The target was the bacterial aldehyde-activating protein.

Target sequence: MTVLCHCLDCQRRSGSPFGVMAYFPAGSVVITGPATEYRRETDSGAYYVHGFCPACGSTVFSRPGKYPEMIGIAVGALADPAFPMPARSVYEQSRHSWVMLPEAMPRHPRGRDS

Starting binder sequence: GKHRITEEELREVMRRFREELADYPGAGVYIDPEKLLRELGISAEELARRLRGVSPDSEEFAERAAEVIREAYRRAQRQ

Structure prediction before any mutation:
Amino acid sequence: MTVLCHCLDCQRRSGSPFGVMAYFPAGSVVITGPATEYRRETDSGAYYVHGFCPACGSTVFSRPGKYPEMIGIAVGALADPAFPMPARSVYEQSRHSWVMLPEAMPRHPRGRDS
Amino acid sequence: GKHRITEEELREVMRRFREELADYPGAGVYIDPEKLLRELGISAEELARRLRGVSPDSEEFAERAAEVIREAYRRAQRQ
């Protein structure tokens, strides 16, 4: 599932008005080359490990500690303009007002259950 | 049957992809199309059929693998 997220953390991490992460089964993904990792704790004591390219500073992946069978890949790191559009837009409460999305895309003020 | 991408063919695609990225000084991403289809419950035969008749180290093979990945992902996202 690909998620377009407007939360401030995703904006800061991406350096953009929103972040887009495509989630894959971890076993289907090979990360090549060195990555600088950063561990981020969440409120519940869970964590994420974010991977960044040390050569260019790009965000590449995010590994949720609670779900080690999954990995999130920054859509830009796929380098594929034809990759399917996000399944949903979340944290719309932080969306930059000039960001316009396709009408067919489900939108949520906060997480996907909101 | 002989209509499936072989393990040797897949290993060669993975090896060549990694070699091309070896000159890149940082991190990159490769999606294994056979493992993706298996993990998503999509028949590997469909993948083999789309890749049949094309050398694994060709640009056309890479393009077809990308199409398979997009389609598999699109199907998984529909629900």
């Amino acid at each position: 599932m690909t998620v377009l997220c407007h939360c401030l953390d995703c904006q800061r991490r991406s350096g953009s008005p929103f972040g887009v992460m495509a989630y894959f089964p971890a076993g289907s993904v090979v990360i090549t080359g060195p990555a600088t990792e950063y561990r981020r704790e969440t409120d519940s004591g869970a964590y994420y490990v974010h991977g960044f390219c040390p050569a260019c500073g790009s965000t590449v992946f995010s590994r949720p500690g609670k779900y080690p069978e999954m990995i999130g890949i920054a859509v830009g790191a796929l380098a594929d303009p034809a990759f399917p559009m996000p399944a949903r837009s979340v944290y719309e409460q932080s969306r930059h007002s000039w960001v316009m999305l396709p009408e067919a895309m489900p939108r949520h003020p906060r997480g996907r259950d909101s | 049957g002989k209509h499936r991408i072989t393990e040797e063919e897949l290993r060669e695609v993975m090896r060549r992809f990694r070699e091309e990225l070896a000159d890149y000084p940082g991190a990159g991403v490769y999606i294994d199309p056979e493992k993706l289809l298996r993990e998503l419950g999509i028949s590997a035969e469909e993948l083999a059929r789309r890749l049949r008749g094309v050398s694994p180290d060709s640009e056309e093979f890479a393009e077809r693998a990308a199409e398979v990945i997009r389609e598999a992902y699109r199907r998984a996202q529909r629900q």

All structures and outcomes reported here are predictions from a structural model, plausible but untested by experiment.

## Variant 1: G28H

Binder G28 lay in a strand and hydrogen-bonded through its backbone to target T32. With histidine in its place, the modelled interaction became weaker. The bond between the backbones survived, but a further bond to T32 was lost, suggesting that a side chain here disturbed the close approach allowed by glycine.

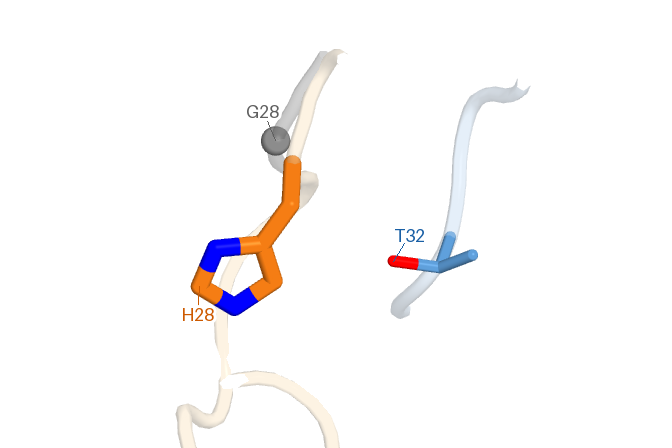
G28H beside target T32, with the old side chain in gray, the new one in orange and the target in blue. These views use one predicted model apiece and draw its polar contacts as dashes; the text follows the consensus of the predictions, so the two can differ.

## Variant 2: Y24K+L36F

Binder Y24, in a loop, rested on target C53, while the helical L36 lay against target F24, P25 and S28. The predicted effect of replacing both was positive, and this variant became the parent. K24 made no lasting target contact, F36 kept the partners of leucine, and binder V29 gained contacts with target I31 and A77. The larger aromatic ring may have covered target F24 and P25 more fully, although neither substitution was tested alone.

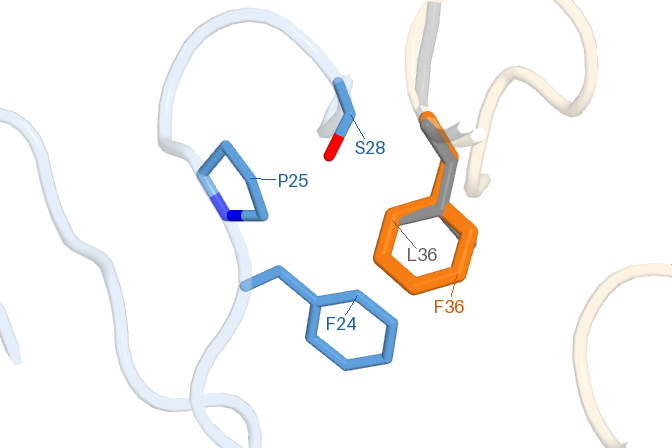
L36F with target F24, P25 and S28.

## Variant 3: Y30M+F36V

Binder Y30 paired with the backbone of target V30 and also packed against that residue, and F36 covered target F24, P25 and S28. The variant ranked far lower than the parent. It could not be placed reliably on the target, perhaps because valine was too short to replace the ring, though the pairing left the cause uncertain.

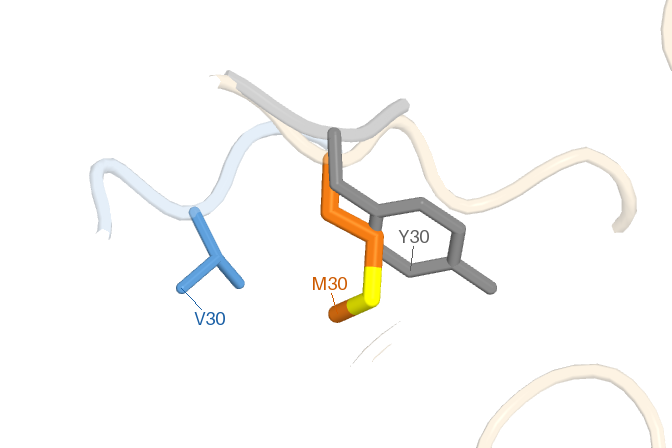
Y30M next to target V30.

## Variant 4: F36I

Isoleucine alone replaced the binder ring that met target F24, P25 and S28. The modelled interaction became much weaker, and no dependable binding mode emerged. Since leucine had been accommodated in the starting design, shape probably mattered as well as size: a β-branched side chain suits a helix less well and holds its bulk nearer the backbone.

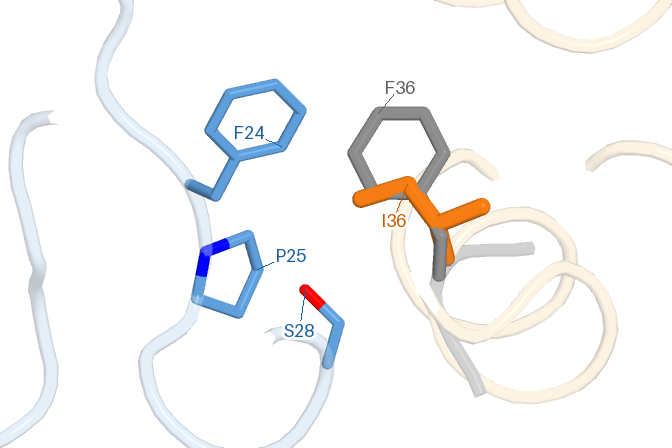
F36I with target F24, P25 and S28.

## Variant 5: Y30M+Y73F

The substitution opposite target V30 was combined with one at binder Y73. This helical residue packed against target M1, Y23, F24 and F83, and hydrogen-bonded to target T2 and the backbones of M1, T2 and Y23. The pair was expected to reduce affinity. M30 preserved the strand contacts, and F73 lay among target M1, T2, A22, F24 and F83 but made no hydrogen bonds. Loss of the hydroxyl at position 73 was the likely cost.

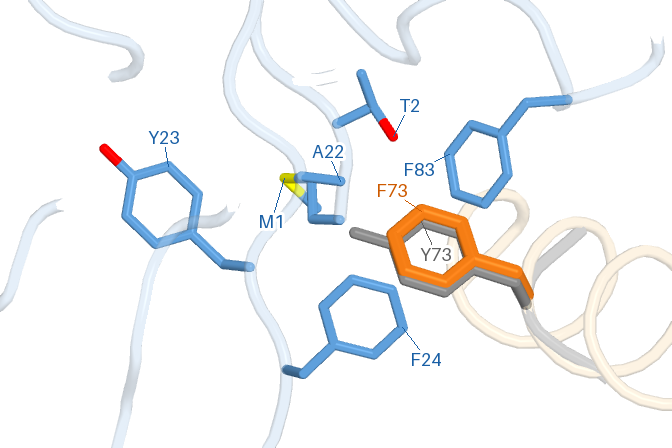
Y73F among target M1, T2, A22, Y23, F24 and F83.

## Variant 6: G26F+Q77M

Binder G26 only grazed the target around P34 and C53, whereas Q77 touched target M1 and A87 and hydrogen-bonded to the backbones of T2 and M85. The predicted effect was strongly negative, leaving the binder's position unresolved. Methionine cannot reproduce the bonds of an amide, and phenylalanine may have strained the glycine loop, so either could have been responsible.

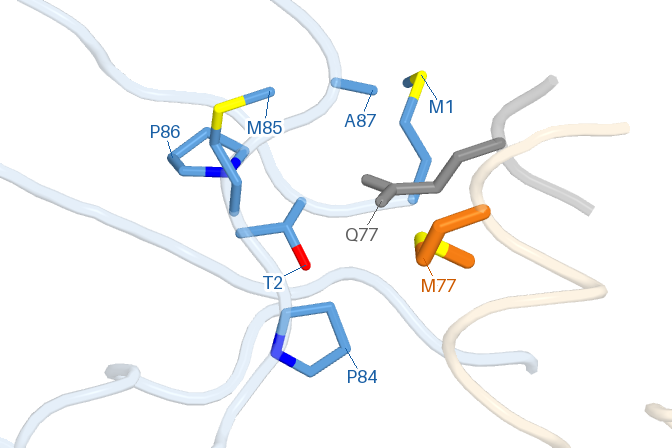
Q77M near target M1, T2 and P84 to A87.

## Variant 7: V29D

In the parent, binder V29 projected from the strand toward target I31, I73 and A77. Aspartate was expected to reduce affinity sharply. No reliable complex was obtained, plausibly because burying a carboxylate among nonpolar side chains strips away its water without supplying new partners.

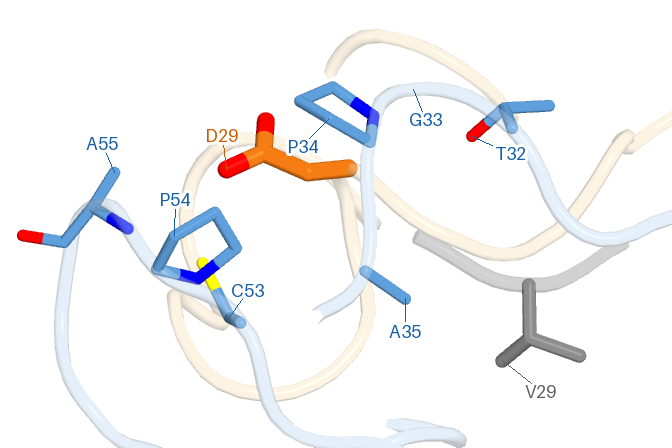
V29D laid onto the parent's pose, near target T32 to A35 and C53 to A55.

## Variant 8: F36M+E39Q

Binder F36 and E39 both met target P25 from the same helix, with F36 also reaching target F24 and S28. Changing them together made the modelled interaction much weaker, and the resulting arrangement was too uncertain to interpret. Flexible methionine may have been a poor substitute for a flat ring, although removal of the charge at position 39 could have contributed.

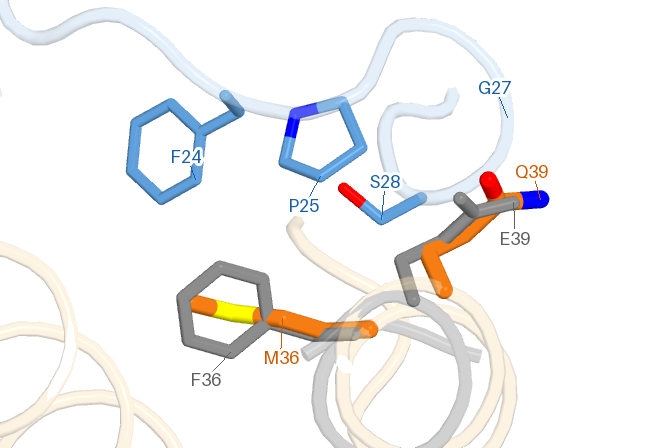
F36M+E39Q with target F24, P25, G27 and S28.

## Variant 9: R70N+Y73I

Binder R70 formed a salt bridge with target D80 and lay along A82, F83 and P84, while binder Y73 bonded to target M1, T2 and Y23. This variant ranked far lower. N70 retained a hydrogen bond to D80 and contact with P84, and I73 touched target F24, F83 and P84 without hydrogen bonding. Binder I31 also lost contact with target V29. The shorter side chains apparently could not replace the salt bridge and the tyrosine's polar network.

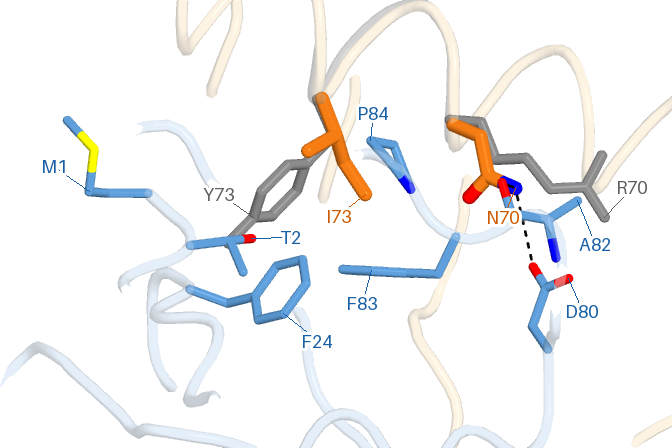
R70N+Y73I with target M1, T2, F24, D80 and A82 to P84.

## Variant 10: Y30M

Binder Y30, the strand partner of target V30, was now replaced alone. The ranking was essentially unchanged, and the parent was retained. M30 kept the backbone bond but not the packing, implying that the ring was dispensable. This pointed to F36V and Y73F as the likelier causes of the losses in variants 3 and 5.

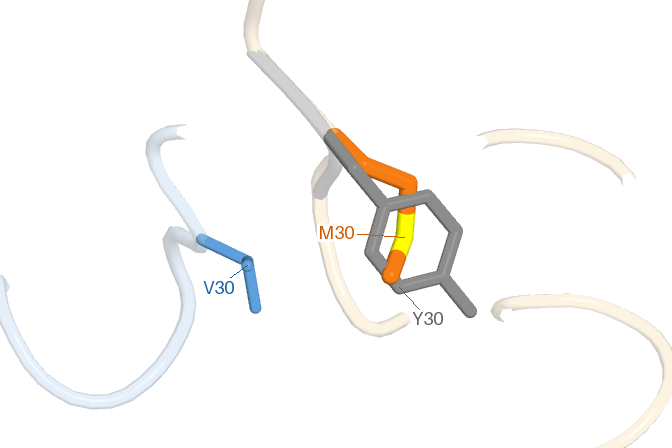
Y30M opposite target V30.

## Variant 11: D32P+Q77R

Binder D32 made a backbone hydrogen bond with target S28, and Q77 bonded to the main chain of target T2 and M85. A large reduction in affinity was predicted, with no settled placement of the binder. Proline lacks an amide hydrogen and restricts the backbone, while arginine may have been too long for the glutamine site. Their effects could not be separated.

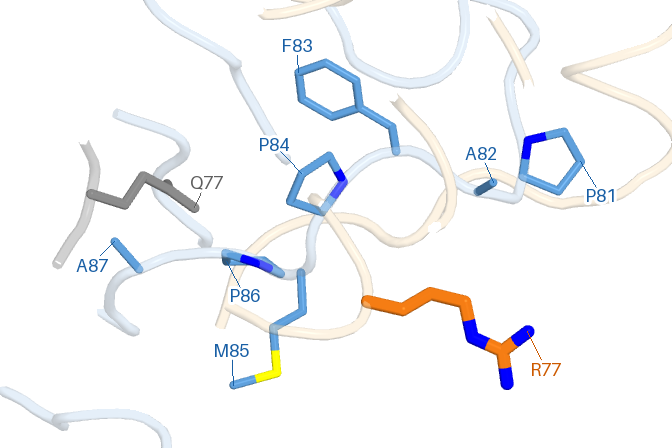
Q77R superimposed on the parent's pose, beside target P81 to A87.

## Variant 12: V29I+Y73F

These substitutions enlarged binder V29, which faced target I31, I73 and A77, and removed the hydroxyl from binder Y73, which bonded to target M1, T2 and Y23. The predicted effect was strongly negative, and no trustworthy complex resulted. Because Y73F had been less damaging in variant 5, crowding by the added carbon at position 29 probably contributed.

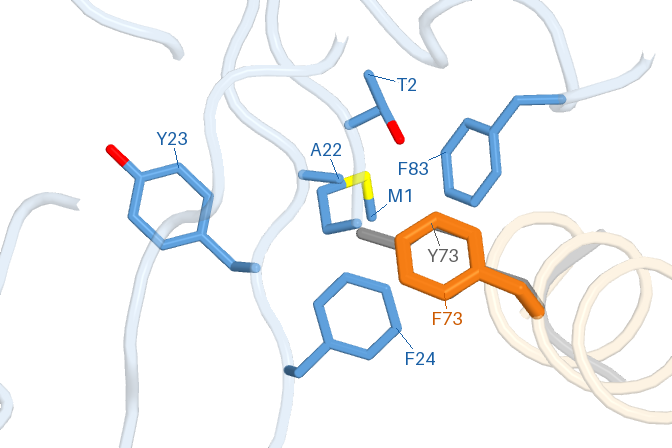
Y73F with target M1, T2, A22 to F24 and F83.

## Variant 13: F36A+Q77L

Binder F36 covered the patch around target F24, and Q77 linked the backbones of target T2 and M85. The double substitution ranked far below the parent and gave no well-defined interface. Alanine removes most of the packing surface and leucine has no hydrogen-bonding side chain, so both sites may have suffered.

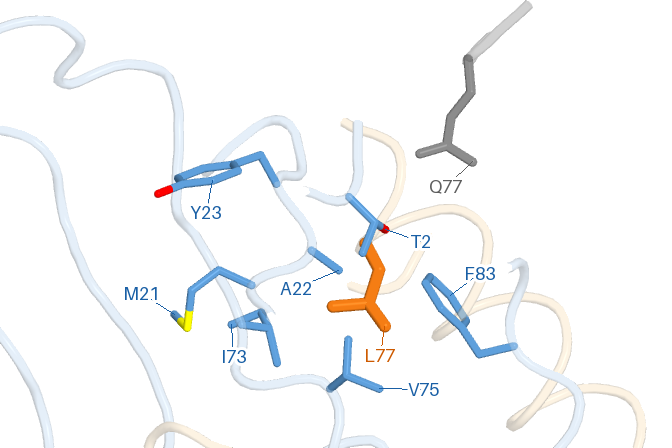
Q77L laid onto the parent's pose, with target T2, M21 to Y23, I73, V75 and F83.

## Variant 14: Y30V+R70K

Binder Y30 lay against target V30, and R70 paired with target D80. With valine and lysine at these positions, the modelled interaction weakened greatly, and contacts could not be assigned with confidence. Lysine keeps the charge but lacks the broad guanidinium group, which may have mattered for packing along target A82 to P84. An effect of the valine could not be excluded.

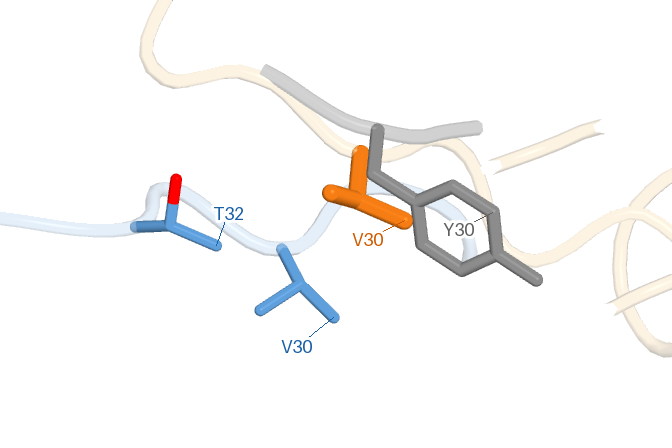
Y30V beside target V30 and T32.

## Variant 15: A27V+Y30M

Binder A27, in the loop before the strand, bonded to the backbone of target P34 and touched A35 and C53, while Y30 faced target V30. The combination was expected to enhance affinity and became the new parent. V27 gave up the P34 bond but added target V60 to its packing partners, and M30 maintained the strand contacts. Binder R18 now met target V30, and binder L21 and A22 met target T32, although binder V29 lost target I31. As Y30M alone had been neutral, the gain probably came from the larger nonpolar side chain at position 27.

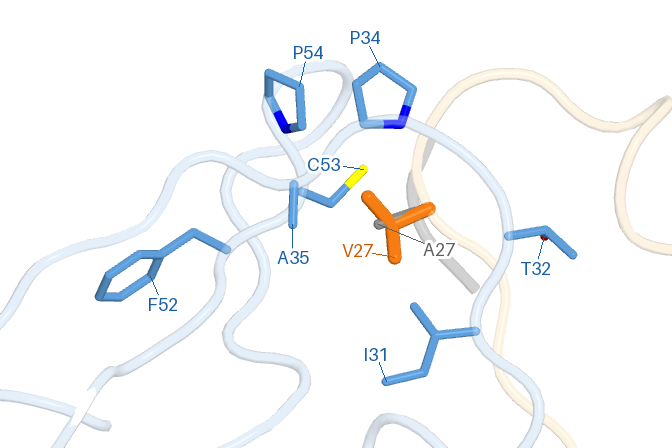
A27V among target I31, T32, P34, A35 and F52 to P54.

## Variant 16: V29L

In the new parent, binder V29 sat against target V60, I73 and A77. Leucine ranked far lower and left the binding mode undetermined. Together with the aspartate and isoleucine variants, this suggested a nonpolar site with little room for anything larger than valine.

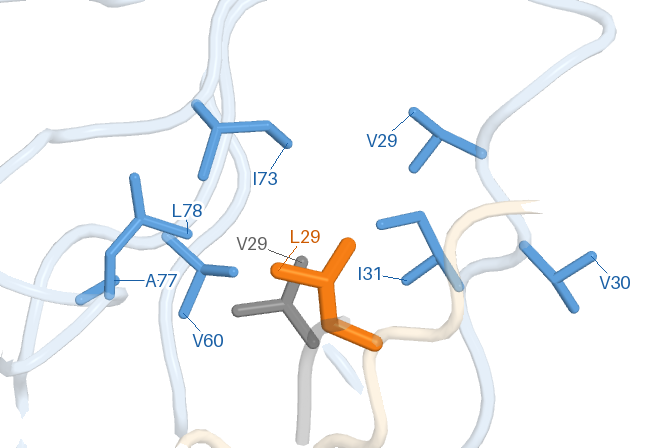
V29L with target V29 to I31, V60, I73, A77 and L78.

## Variant 17: R75E

Binder R75 shared a helix with Y73 and Q77 but had no persistent contact with the target. Reversing its charge made the modelled interaction stronger, and the substitution was carried forward. E75 likewise stayed clear of the target, so the contacts did not explain the gain.

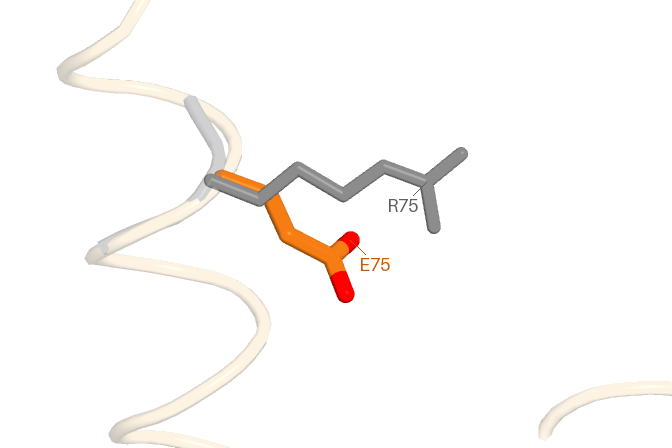
R75E, with no target residue close enough to be drawn.

## Variant 18: R4P

Binder R4 lay in a loop near the N-terminus and did not engage the target. The predicted effect of proline was neutral, and it was not adopted. P4 also made no stable contact, consistent with a position outside the interface.

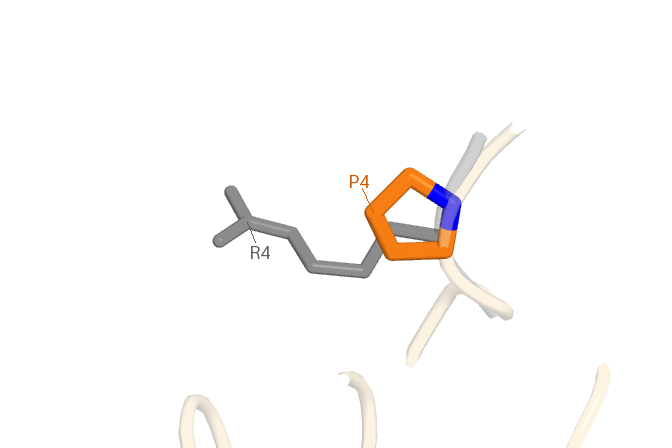
R4P, with no target residue in view.

## Variant 19: E39A+E59P

Binder E39 touched target P25, whereas the helical E59 had no regular target partner. The variant ranked about level with the parent, which was kept. A39 still reached P25, suggesting that this contact did not need the carboxylate, and P59 remained out of contact.

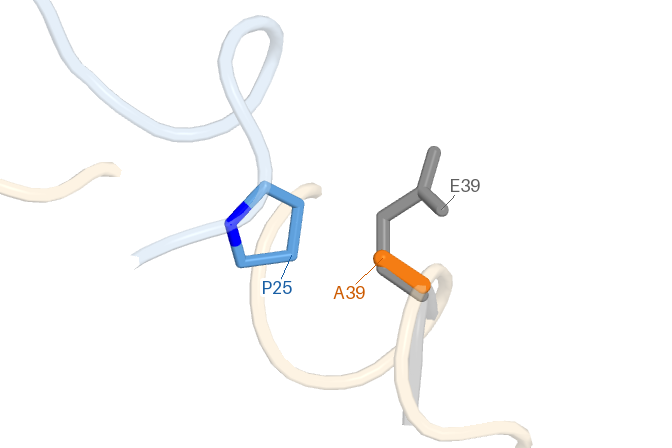
E39A beside target P25.

## The resulting design and the preferences of the target

The best design carried Y24K+A27V+Y30M+L36F+R75E. It ranked far higher than the starting binder, and its interface was predicted with confidence.

Final binder sequence: GKHRITEEELREVMRRFREELADKPGVGVMIDPEKFLRELGISAEELARRLRGVSPDSEEFAERAAEVIREAYREAQRQ

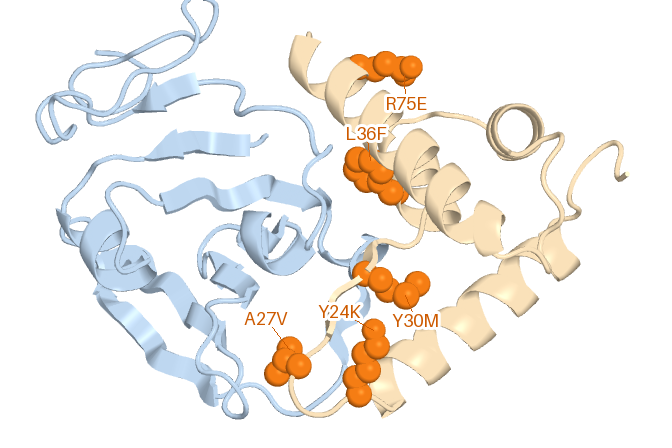
The final complex, with the target in pale blue, the binder in pale orange and the side chains that differ from the start as orange spheres.

The predictions favored a binder whose residues 28, 30 and 32 paired through their backbones with target T32, V30 and S28. Glycine was preferred to histidine at binder position 28, while position 30 accepted tyrosine or methionine. Valine appeared to suit position 27, against target A35, C53 and V60. It was also favored at position 29, against target I73, where every variant with a charged or larger residue ranked far lower. Over target F24 and P25, the best designs placed phenylalanine at binder position 36; leucine was accommodated, but isoleucine and combinations containing valine, methionine or alanine fared poorly.

On the binder's C-terminal helix, the predictions favored keeping R70 for its salt bridge to target D80, Y73 for both ring packing and hydrogen bonds, and Q77 for its bonds to the target backbone. Even conservative replacements there appeared best avoided, although all were tested alongside other substitutions. Binder positions 4, 39 and 59 tolerated the changes tried, and glutamate was preferred to arginine at position 75 for reasons the contacts did not reveal.